The starting design is an antibody Fv modelled against macrophage migration inhibitory factor from Patiria miniata. Its heavy and light chains both rest on a patch made mostly of target loops, beside the end of a helix. All structures here are computer models, and the effects on binding are predicted from them rather than measured.

Target: MPLCDIQTNIDNGDISKEFVLQLGHIISHHTSGKASTVRVRAGVRMFMGAGPTSAPLMLIQLHGGFTDGDTNKQICEAIIQCSTKELGIREDRISLVFHYLPPTHVGWSGGRLVADVLPETRLRQLMGGADS

Starting design: VH: DVQLQESGPSLVKPSQTLSLTCSVTGDSVTSQARSWIRKFPGNRLEYMGYVTSEGIPYYNPSLKSRISITRDTSKNQYYLDLNSVTTEDTATYYCANDEQEYWGQGTLVTVSA VL: DIVLTQSPATLSVTPGNSVSLSCRASQSVKILLHWYQQKSHESPRLLIKYRNERASGIPSRFSGSGSGTDFTLSINSVETEDFGMYFCQQSHGNTATFGGGTKLEIK

Computed backbone of the complex, before any changes:
């Protein structure tokens, strides 16, 4: 299950629930995982190293089985377009980072791991590039 | 102290390319986004575009087919090229920093046959 | 395209009085609205960024307010140095547009 953590200096009142739902939909559309974990920390005092200004800034961190570069590119384009359209942020002030997490490194309800709830063939796909 | 200074020709003939230079002192040209803005006769301002600290340009859609913004980090300069100019491109051209807190003094470019 | 409409086109004021300048956007720009002053033969000067944040060195008599589509620049107790052109600018997304300007002149 992908995890999407967002930090931004945009105030909480300017982040709509619809934006959060749209990001979850984008991730779910491009993954076979459930798009249930978009978290936003708004109103964060944060700066880019190039000109530390109060201009809108957003860090988006995706954690999961993001192993396919073409899929990651499609997700990146869609999330950046959505963020620019809905929040007005310049694309050059959005940082999007993909973190590979194997299903054995993600906790699930009932004290289980994501690896415990996946079909065996799917588990092998997500672990295949990381069996070393 | 940060300073921006425009330079280039003051007269350009129709159909030619308008080429301007912005020289940056007191700051690196790559430290932030760098923009070009112009003011037409009659006090109308137009945002032309910018180049990011990474060198990626973003342009006003009305100019997209004619405009190029580039830079030379070794000279600490960035550039405006506007192709196929007409008399309607006559304006005062400004370079500015990311949040437009620092502007050059502006350079009048006249497009005339 | 996001169109900014400034009103009034010209505003005459006696020094010492307070004024408000209006900027209306054709669609929401959230808080991404900025104000500039330009006097004759000078470069534009940033006054207010992001709706209500004064730029460095701008006197406290200048203030901004609004959100979405309706924005106001307020000048409390206008001084003789304040006369000139005032422009709003929106920066929603990867480009920007300016309003047509308001001329502030002595009454």
């Amino acid at each position: 299950m992908p995890l999407c953590d967002i930090q931004t200096n945009i105030d909480n009142g300017d982040i709509s629930k619809e934006f959060v739902l749209q990001l979850g939909h984008i991730i779910s559309h491009h993954t076979s995982g459930k798009a249930s974990t978009v978290r936003v920390r708004a109103g964060v005092r944060m700066f880019m190293g190039a000109g530390p200004t109060s201009a809108p800034l957003m860090l988006i961190q995706l954690h999961g089985g993001f192993t396919d570069g073409d899929t990651n590119k499609q997700i990146c384009e869609a999330i950046i377009q959505c963020s620019t359209k809905e929040l007005g942020i310049r694309e050059d002030r959005i940082s999007l980072v993909f973190h590979y997490l194997p299903p054995t490194h993600v906790g699930w309800s009932g004290g289980r791991l994501v690896a415990d709830v996946l079909p065996e063939t799917r588990l092998r796909q997500l672990m295949g590039g990381a069996d070393s | 102290d940060v300073q921006l200074q425009e330079s280039g020709p003051s007269l350009v003939k129709p159909s030619q390319t308008l080429s301007l230079t912005c020289s940056v002192t007191g700051d690196s040209v790559t430290s932030q986004a760098r923009s070009w803005i112009r003011k037409f006769p009659g006090n109308r301002l137009e945002y032309m575009g910018y180049v990011t600290s990474e060198g990626i340009p973003y342009y006003n859609p009305s100019l997209k087919s004619r405009i190029s913004i580039t830079r030379d980090t070794s000279k600490n300069q960035y550039y405006l090229d506007l192709n196929s100019v007409t008399t309607e491109d006559t304006a005062t051209y400004y370079c500015a920093n990311d949040e437009q807190e620092y502007w050059g003094q502006g350079t009048l470019v006249t497009v005339s046959a | 395209d996001i169109v900014l409409t400034q009103s009034p086109a010209t505003l005459s004021v006696t020094p010492g009085n307070s004024v408000s300048l209006s900027c209306r956007a054709s669609q929401s720009v959230k808080i991404l609205l900025h104000w500039y002053q330009q006097k004759s033969h000078e470069s534009p000067r940033l006054l207010i960024k992001y709706r209500n944040e004064r730029a460095s060195g701008i006197p406290s008599r200048f203030s901004g307010s609004g959100s979405g589509t309706d924005f106001t620049l307020s000048i409390n107790s206008v001084e003789t140095e304040d006369f000139g052109m005032y422009f709003c600018q929106q920066s929603h997304g990867n480009t920007a547009t300016f309003g047509g300007g308001t001329k502030l002149e002595i009454k």

Binder residues carry H: for the heavy chain or L: for the light, and residues without a prefix belong to the target. Numbering is sequential along each chain.

Much of the interface follows the loop from Gly88 to Asp92. L:His92 lies against Gly88, whose backbone hydrogen bonds to that of L:Gly93. H:Asp98 forms a salt bridge with Arg90, while H:Tyr58 and L:Asn94 hydrogen bond to Glu91. H:Tyr50 leans on Arg90 and hydrogen bonds to Asp92. On a neighbouring loop, L:Tyr50 covers Ser54, Ala55 and Pro56.

Step 1 changes L:Lys30 to Asp, L:Tyr50 to Lys and L:Gly93 to Ala. The predicted binding outcome, compared with the starting design, is a large loss. The variant cannot be placed reliably, so only the old contacts offer clues. L:Lys30 in CDR-L1 merely grazes Glu86 and Leu87, but the CDR-L2 mutation removes the ring covering Ser54 to Pro56. In CDR-L3, even an added methyl group might disturb the backbone bond to Gly88.

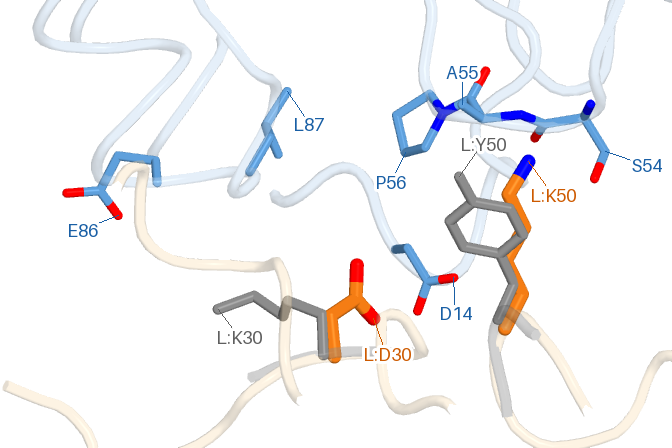
L:Tyr50 to Lys and L:Lys30 to Asp are laid onto the earlier pose, with old side chains gray, new ones orange, and target residues Asp14, Ser54 to Pro56, Glu86 and Leu87 blue. In every panel, a dashed line is a polar contact in that particular model; the text goes by what most predictions agree on, which may be fewer bonds.

Step 2, again from the start, changes H:Asp98 to Ser, L:Ile31 to Phe and L:Tyr50 to Glu. This variant is predicted to bind far worse. It has no dependable pose, but it gives up both the CDR-H3 charge that pairs with Arg90 and the CDR-L2 ring. Either seems a likelier cause than the change at L:Ile31, which only brushes Asp14.

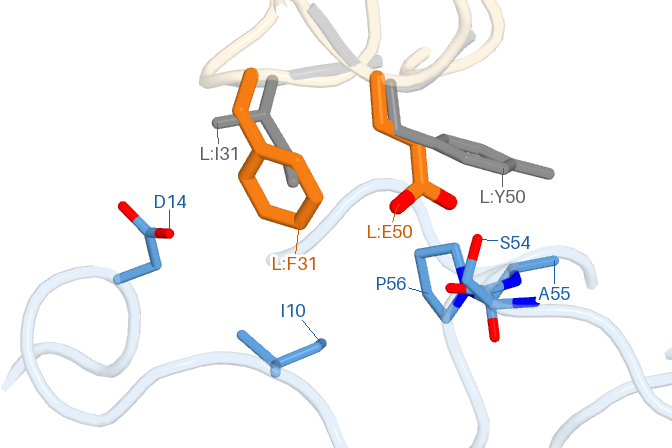
L:Tyr50 to Glu and L:Ile31 to Phe are laid onto the earlier pose beside Ile10, Asp14 and Ser54 to Pro56.

Step 3 changes H:Glu54 to Tyr and L:His92 to Phe. Predicted affinity increases over the starting design. Neither residue at H:54, in CDR-H2, keeps a steady contact with the target. In CDR-L3, the histidine meets only Gly88, whereas phenylalanine also lies against Lys85 and Leu87. A nonpolar ring plausibly suits this helix end better, though the mutations are not tested separately. Both are carried forward in the best design so far.

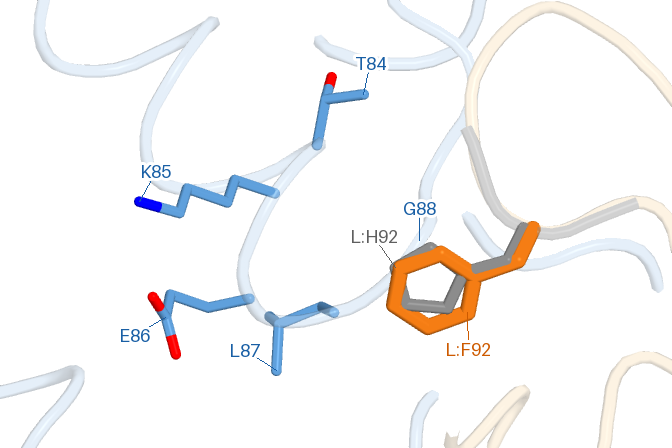
L:His92 to Phe is shown with Thr84 to Gly88.

Step 4 changes H:Tyr58 to Trp, L:Lys30 to Tyr and L:Gly93 to Met. Computed affinity, set against the best design so far, comes out far behind. No trustworthy pose emerges. Tryptophan in CDR-H2 may be unable to reproduce the tyrosine's hydrogen bond to Glu91, and methionine adds bulk where glycine brings the backbone up to Gly88. The replaced lysine has only glancing contacts.

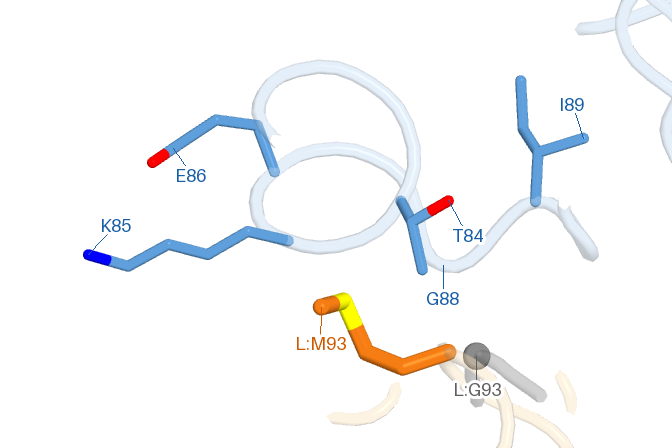
L:Gly93 to Met is laid onto the earlier pose near Thr84 to Glu86, Gly88 and Ile89.

Step 5 changes H:Gln32 to Leu, L:Glu53 to Thr and L:Phe92 to Glu. Predicted recognition of the target is far poorer than in the best design so far. The new contacts are uncertain. H:Gln32 in CDR-H1 hardly reaches Gly51, but L:Glu53 in CDR-L2 has a hydrogen bond to Ser54 that threonine may be too short to keep. Glutamate at L:92 also puts a charge in place of the ring against the helix end.

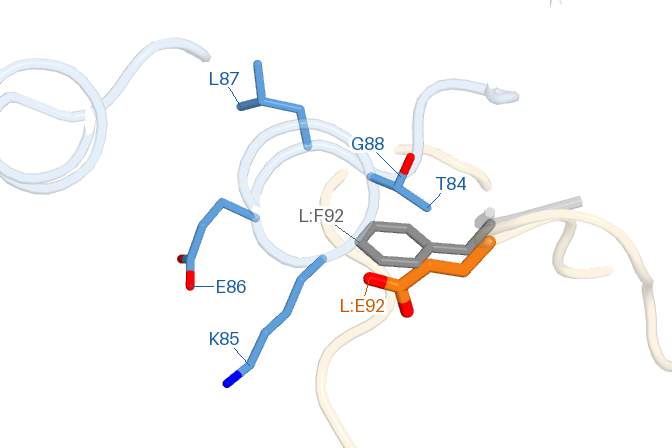
L:Phe92 to Glu is shown with Thr84 to Gly88.

Step 6 changes L:Lys30 to Tyr, L:Phe92 to Leu and L:Asn94 to Tyr. Introduced together, these mutations are predicted to impair binding severely. The model settles on no reliable placement. L:Asn94 in CDR-L3 hydrogen bonds to both the backbone and side chain of Glu91, an arrangement that a long, rigid tyrosine is unlikely to match. Leucine may also cover the helix end less well than a flat ring.

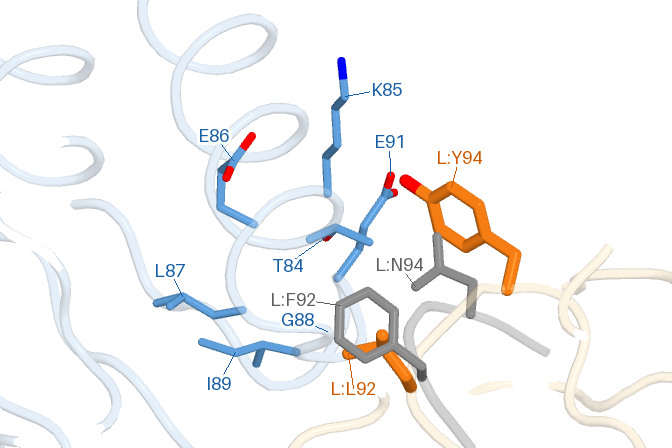
L:Asn94 to Tyr and L:Phe92 to Leu are laid onto the earlier pose beside Thr84 to Ile89 and Glu91.

Step 7 changes H:Thr52 to Val and L:Ile31 to Tyr. The predicted binding outcome is a wash. Valine, close to threonine in shape, keeps the CDR-H2 contact with Asp92. Tyrosine reaches Asp14, where isoleucine now has no lasting contact, yet the pair brings no clear benefit. The step 3 design remains the best so far.

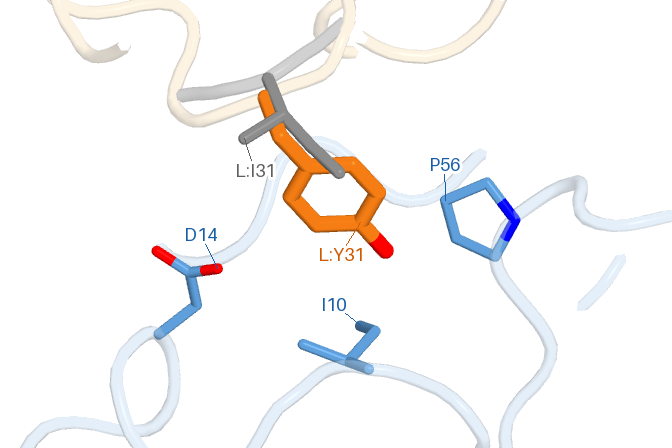
L:Ile31 to Tyr is shown with Ile10, Asp14 and Pro56.

Step 8 changes H:Gln32 to Thr, L:Tyr50 to Gln and L:Asn94 to Val. This variant is expected to bind much worse than the best design so far. Position H:32 still just skims Gly51. L:Gln50 trades the ring's broad coverage for a hydrogen bond to the Ser54 backbone, and L:Val94, with no polar side chain, lets go of Glu91. The hydrogen bonds from H:Tyr50 to Asp92 and from L:Gly93 to Gly88 also vanish, suggesting that the disturbance spreads beyond the mutated sites.

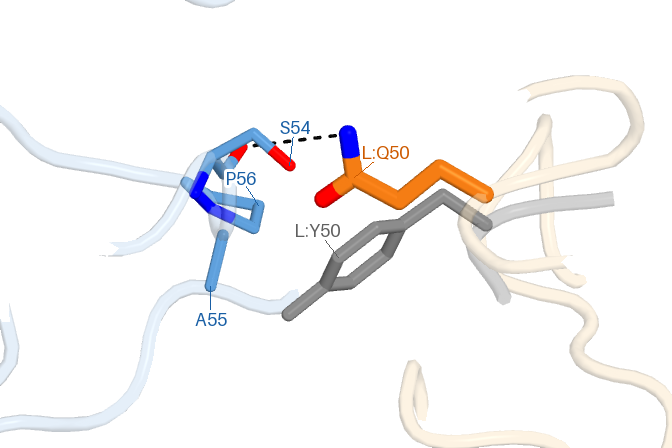
L:Tyr50 to Gln is shown with Ser54, Ala55 and Pro56.

Step 9 changes L:Leu32 to Gly and L:Phe92 to His. Modelled affinity decreases relative to the best design so far. The CDR-L1 leucine bridges the target loops at Pro56 and Gly88, and glycine holds neither. Histidine keeps Gly88 and hydrogen bonds to the Lys85 backbone, but no longer nestles against Lys85 and Leu87. The new bond apparently cannot make up for the packing lost across both sites.

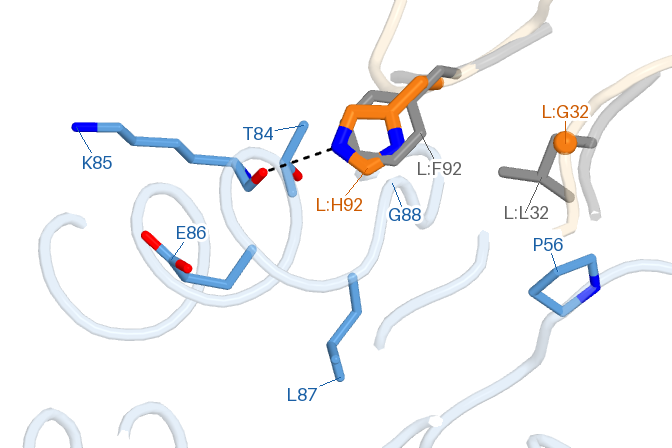
L:Phe92 to His and L:Leu32 to Gly are shown with Pro56 and Thr84 to Gly88.

Step 10 changes H:Ser53 to Tyr, H:Asp98 to Phe and L:Ile31 to Tyr. Predicted affinity comes out ahead of the best design so far. In CDR-H2, H:Tyr53 rests on Met48 and Ala50, where serine scarcely reaches Ala50. H:Phe98 gives up the salt bridge and instead fits against Gly51, Ala55, Arg90 and Arg93. Arginine offers a flat face and a hydrocarbon stem as well as a charge, which may explain why a ring is welcome.

L:Tyr31 meets Asp14 as in step 7, whose neutral result hints that the heavy chain mutations matter more. Elsewhere, H:Tyr54 now contacts Asp92 and H:Glu99 hydrogen bonds to Thr53, while H:Tyr50 loses its bond to Asp92. All three mutations are carried forward.

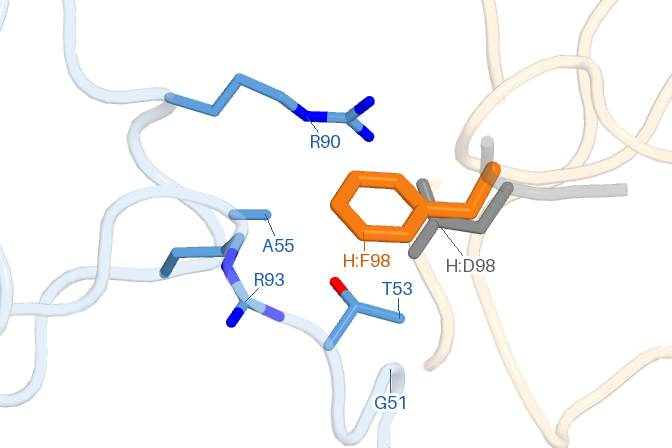
H:Asp98 to Phe is shown with Gly51, Thr53, Ala55, Arg90 and Arg93.

Step 11 changes H:Tyr50 to Gln and L:Ser91 to Leu. Computed recognition of the target is poorer than in the best design so far. Glutamine in CDR-H2 hydrogen bonds to Arg90 instead of lying against it, while either residue at L:91, in CDR-L3, only grazes Gly88. Loss of the ring beside the arginine is the likelier explanation.

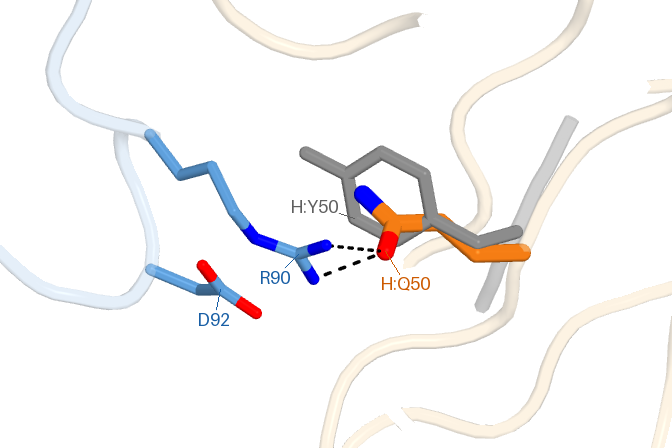
H:Tyr50 to Gln is shown with Arg90 and Asp92.

Step 12 changes L:Tyr50 to Asn and L:Phe92 to Trp. In this binder, the pair is predicted to impair binding. Tryptophan remains well engaged, hydrogen bonding to the Lys85 backbone and covering Glu86 to Gly88. Asparagine, however, only brushes Ser54 and Ala55, where tyrosine sits on Ala55 and Pro56, and H:Phe98 loses touch with Gly51. The contacts point toward L:50, leaving the effect of tryptophan alone unknown.

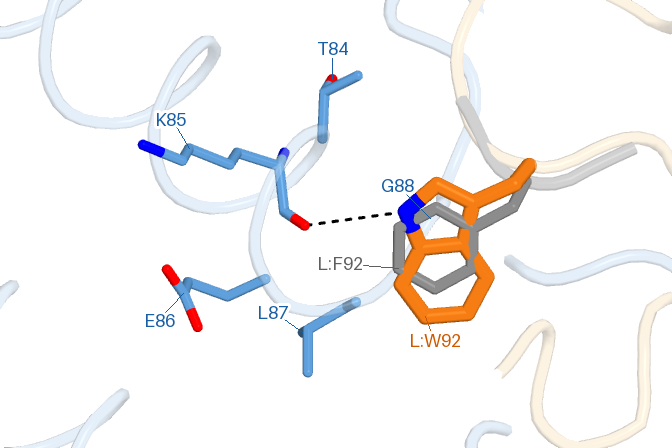
L:Phe92 to Trp is shown with Thr84 to Gly88.

Step 13 changes H:Phe98 to Asn and L:Tyr31 to Met. Against the best design so far, the predicted outcome is a large loss of binding. Asparagine hydrogen bonds to Arg90 but abandons Gly51, Ala55 and Arg93, and methionine contacts Pro56 instead of Asp14. Together with step 10, this suggests that filling the space at H:98 matters more than giving Arg90 a polar partner.

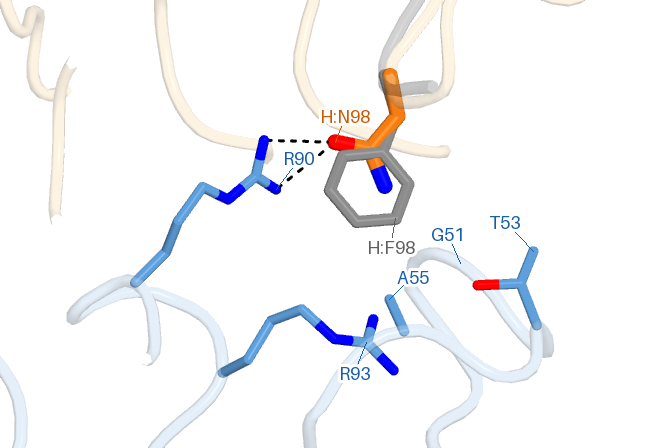
H:Phe98 to Asn is shown with Gly51, Thr53, Ala55, Arg90 and Arg93.

Step 14 changes H:Ser31 to Ala and L:Phe92 to Asp. This variant is predicted to bind worse than the best design so far. The CDR-H1 mutation leaves faint contacts with Gly49 to Gly51 unchanged. Aspartate, short and charged, only skims Thr84 and Gly88. L:Lys30 gains a hydrogen bond to the Lys85 backbone and L:Arg51 a salt bridge with Asp14, but these seem not to repay the loss of the ring.

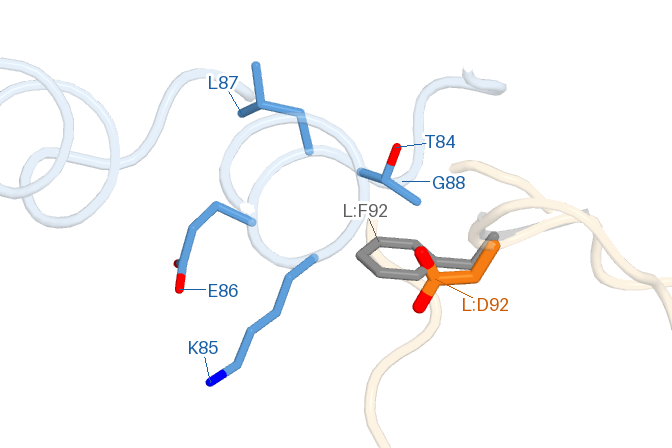
L:Phe92 to Asp is shown with Thr84 to Gly88.

The best design overall is that of step 10, which carries H:Ser53 to Tyr, H:Glu54 to Tyr, H:Asp98 to Phe, L:Ile31 to Tyr and L:His92 to Phe. It is predicted to bind far better than the start, with moderate confidence in the modelled interface.

Final design: VH: DVQLQESGPSLVKPSQTLSLTCSVTGDSVTSQARSWIRKFPGNRLEYMGYVTYYGIPYYNPSLKSRISITRDTSKNQYYLDLNSVTTEDTATYYCANFEQEYWGQGTLVTVSA VL: DIVLTQSPATLSVTPGNSVSLSCRASQSVKYLLHWYQQKSHESPRLLIKYRNERASGIPSRFSGSGSGTDFTLSINSVETEDFGMYFCQQSFGNTATFGGGTKLEIK

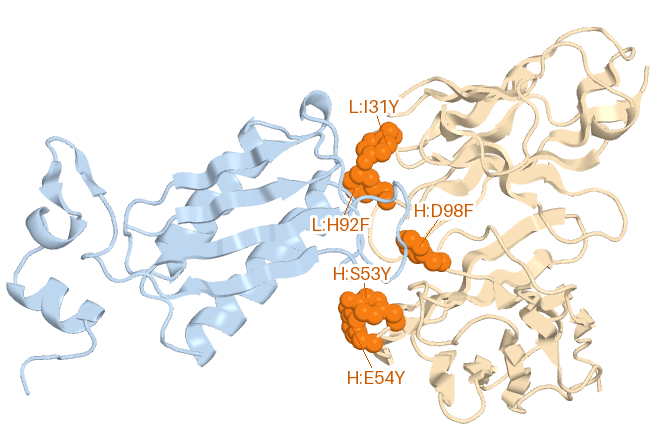
The whole final complex is shown with the target pale blue, the binder pale orange and the side chains that differ from the start as orange spheres.

Because every step combines mutations, preferences at single positions are inferences. The predictions favor aromatic rings across this target's loops and helix end: phenylalanine at H:98 and tyrosine at H:50 beside Arg90, tyrosine at L:50 over Ala55 and Pro56, and phenylalanine at L:92 against Lys85, Leu87 and Gly88. Leucine at L:32 links the loops, and tyrosines at H:53, H:54 and L:31 extend the contact, with less certain individual value.

They also favor keeping glycine at L:93 for the backbone bond to Gly88, L:Asn94 and H:Tyr58 for hydrogen bonds to Glu91, and L:Glu53 for Ser54. They argue against bulkier or nonpolar replacements at L:93 and L:94, and against exchanging the central rings for charged or smaller polar side chains, even when those make a new hydrogen bond.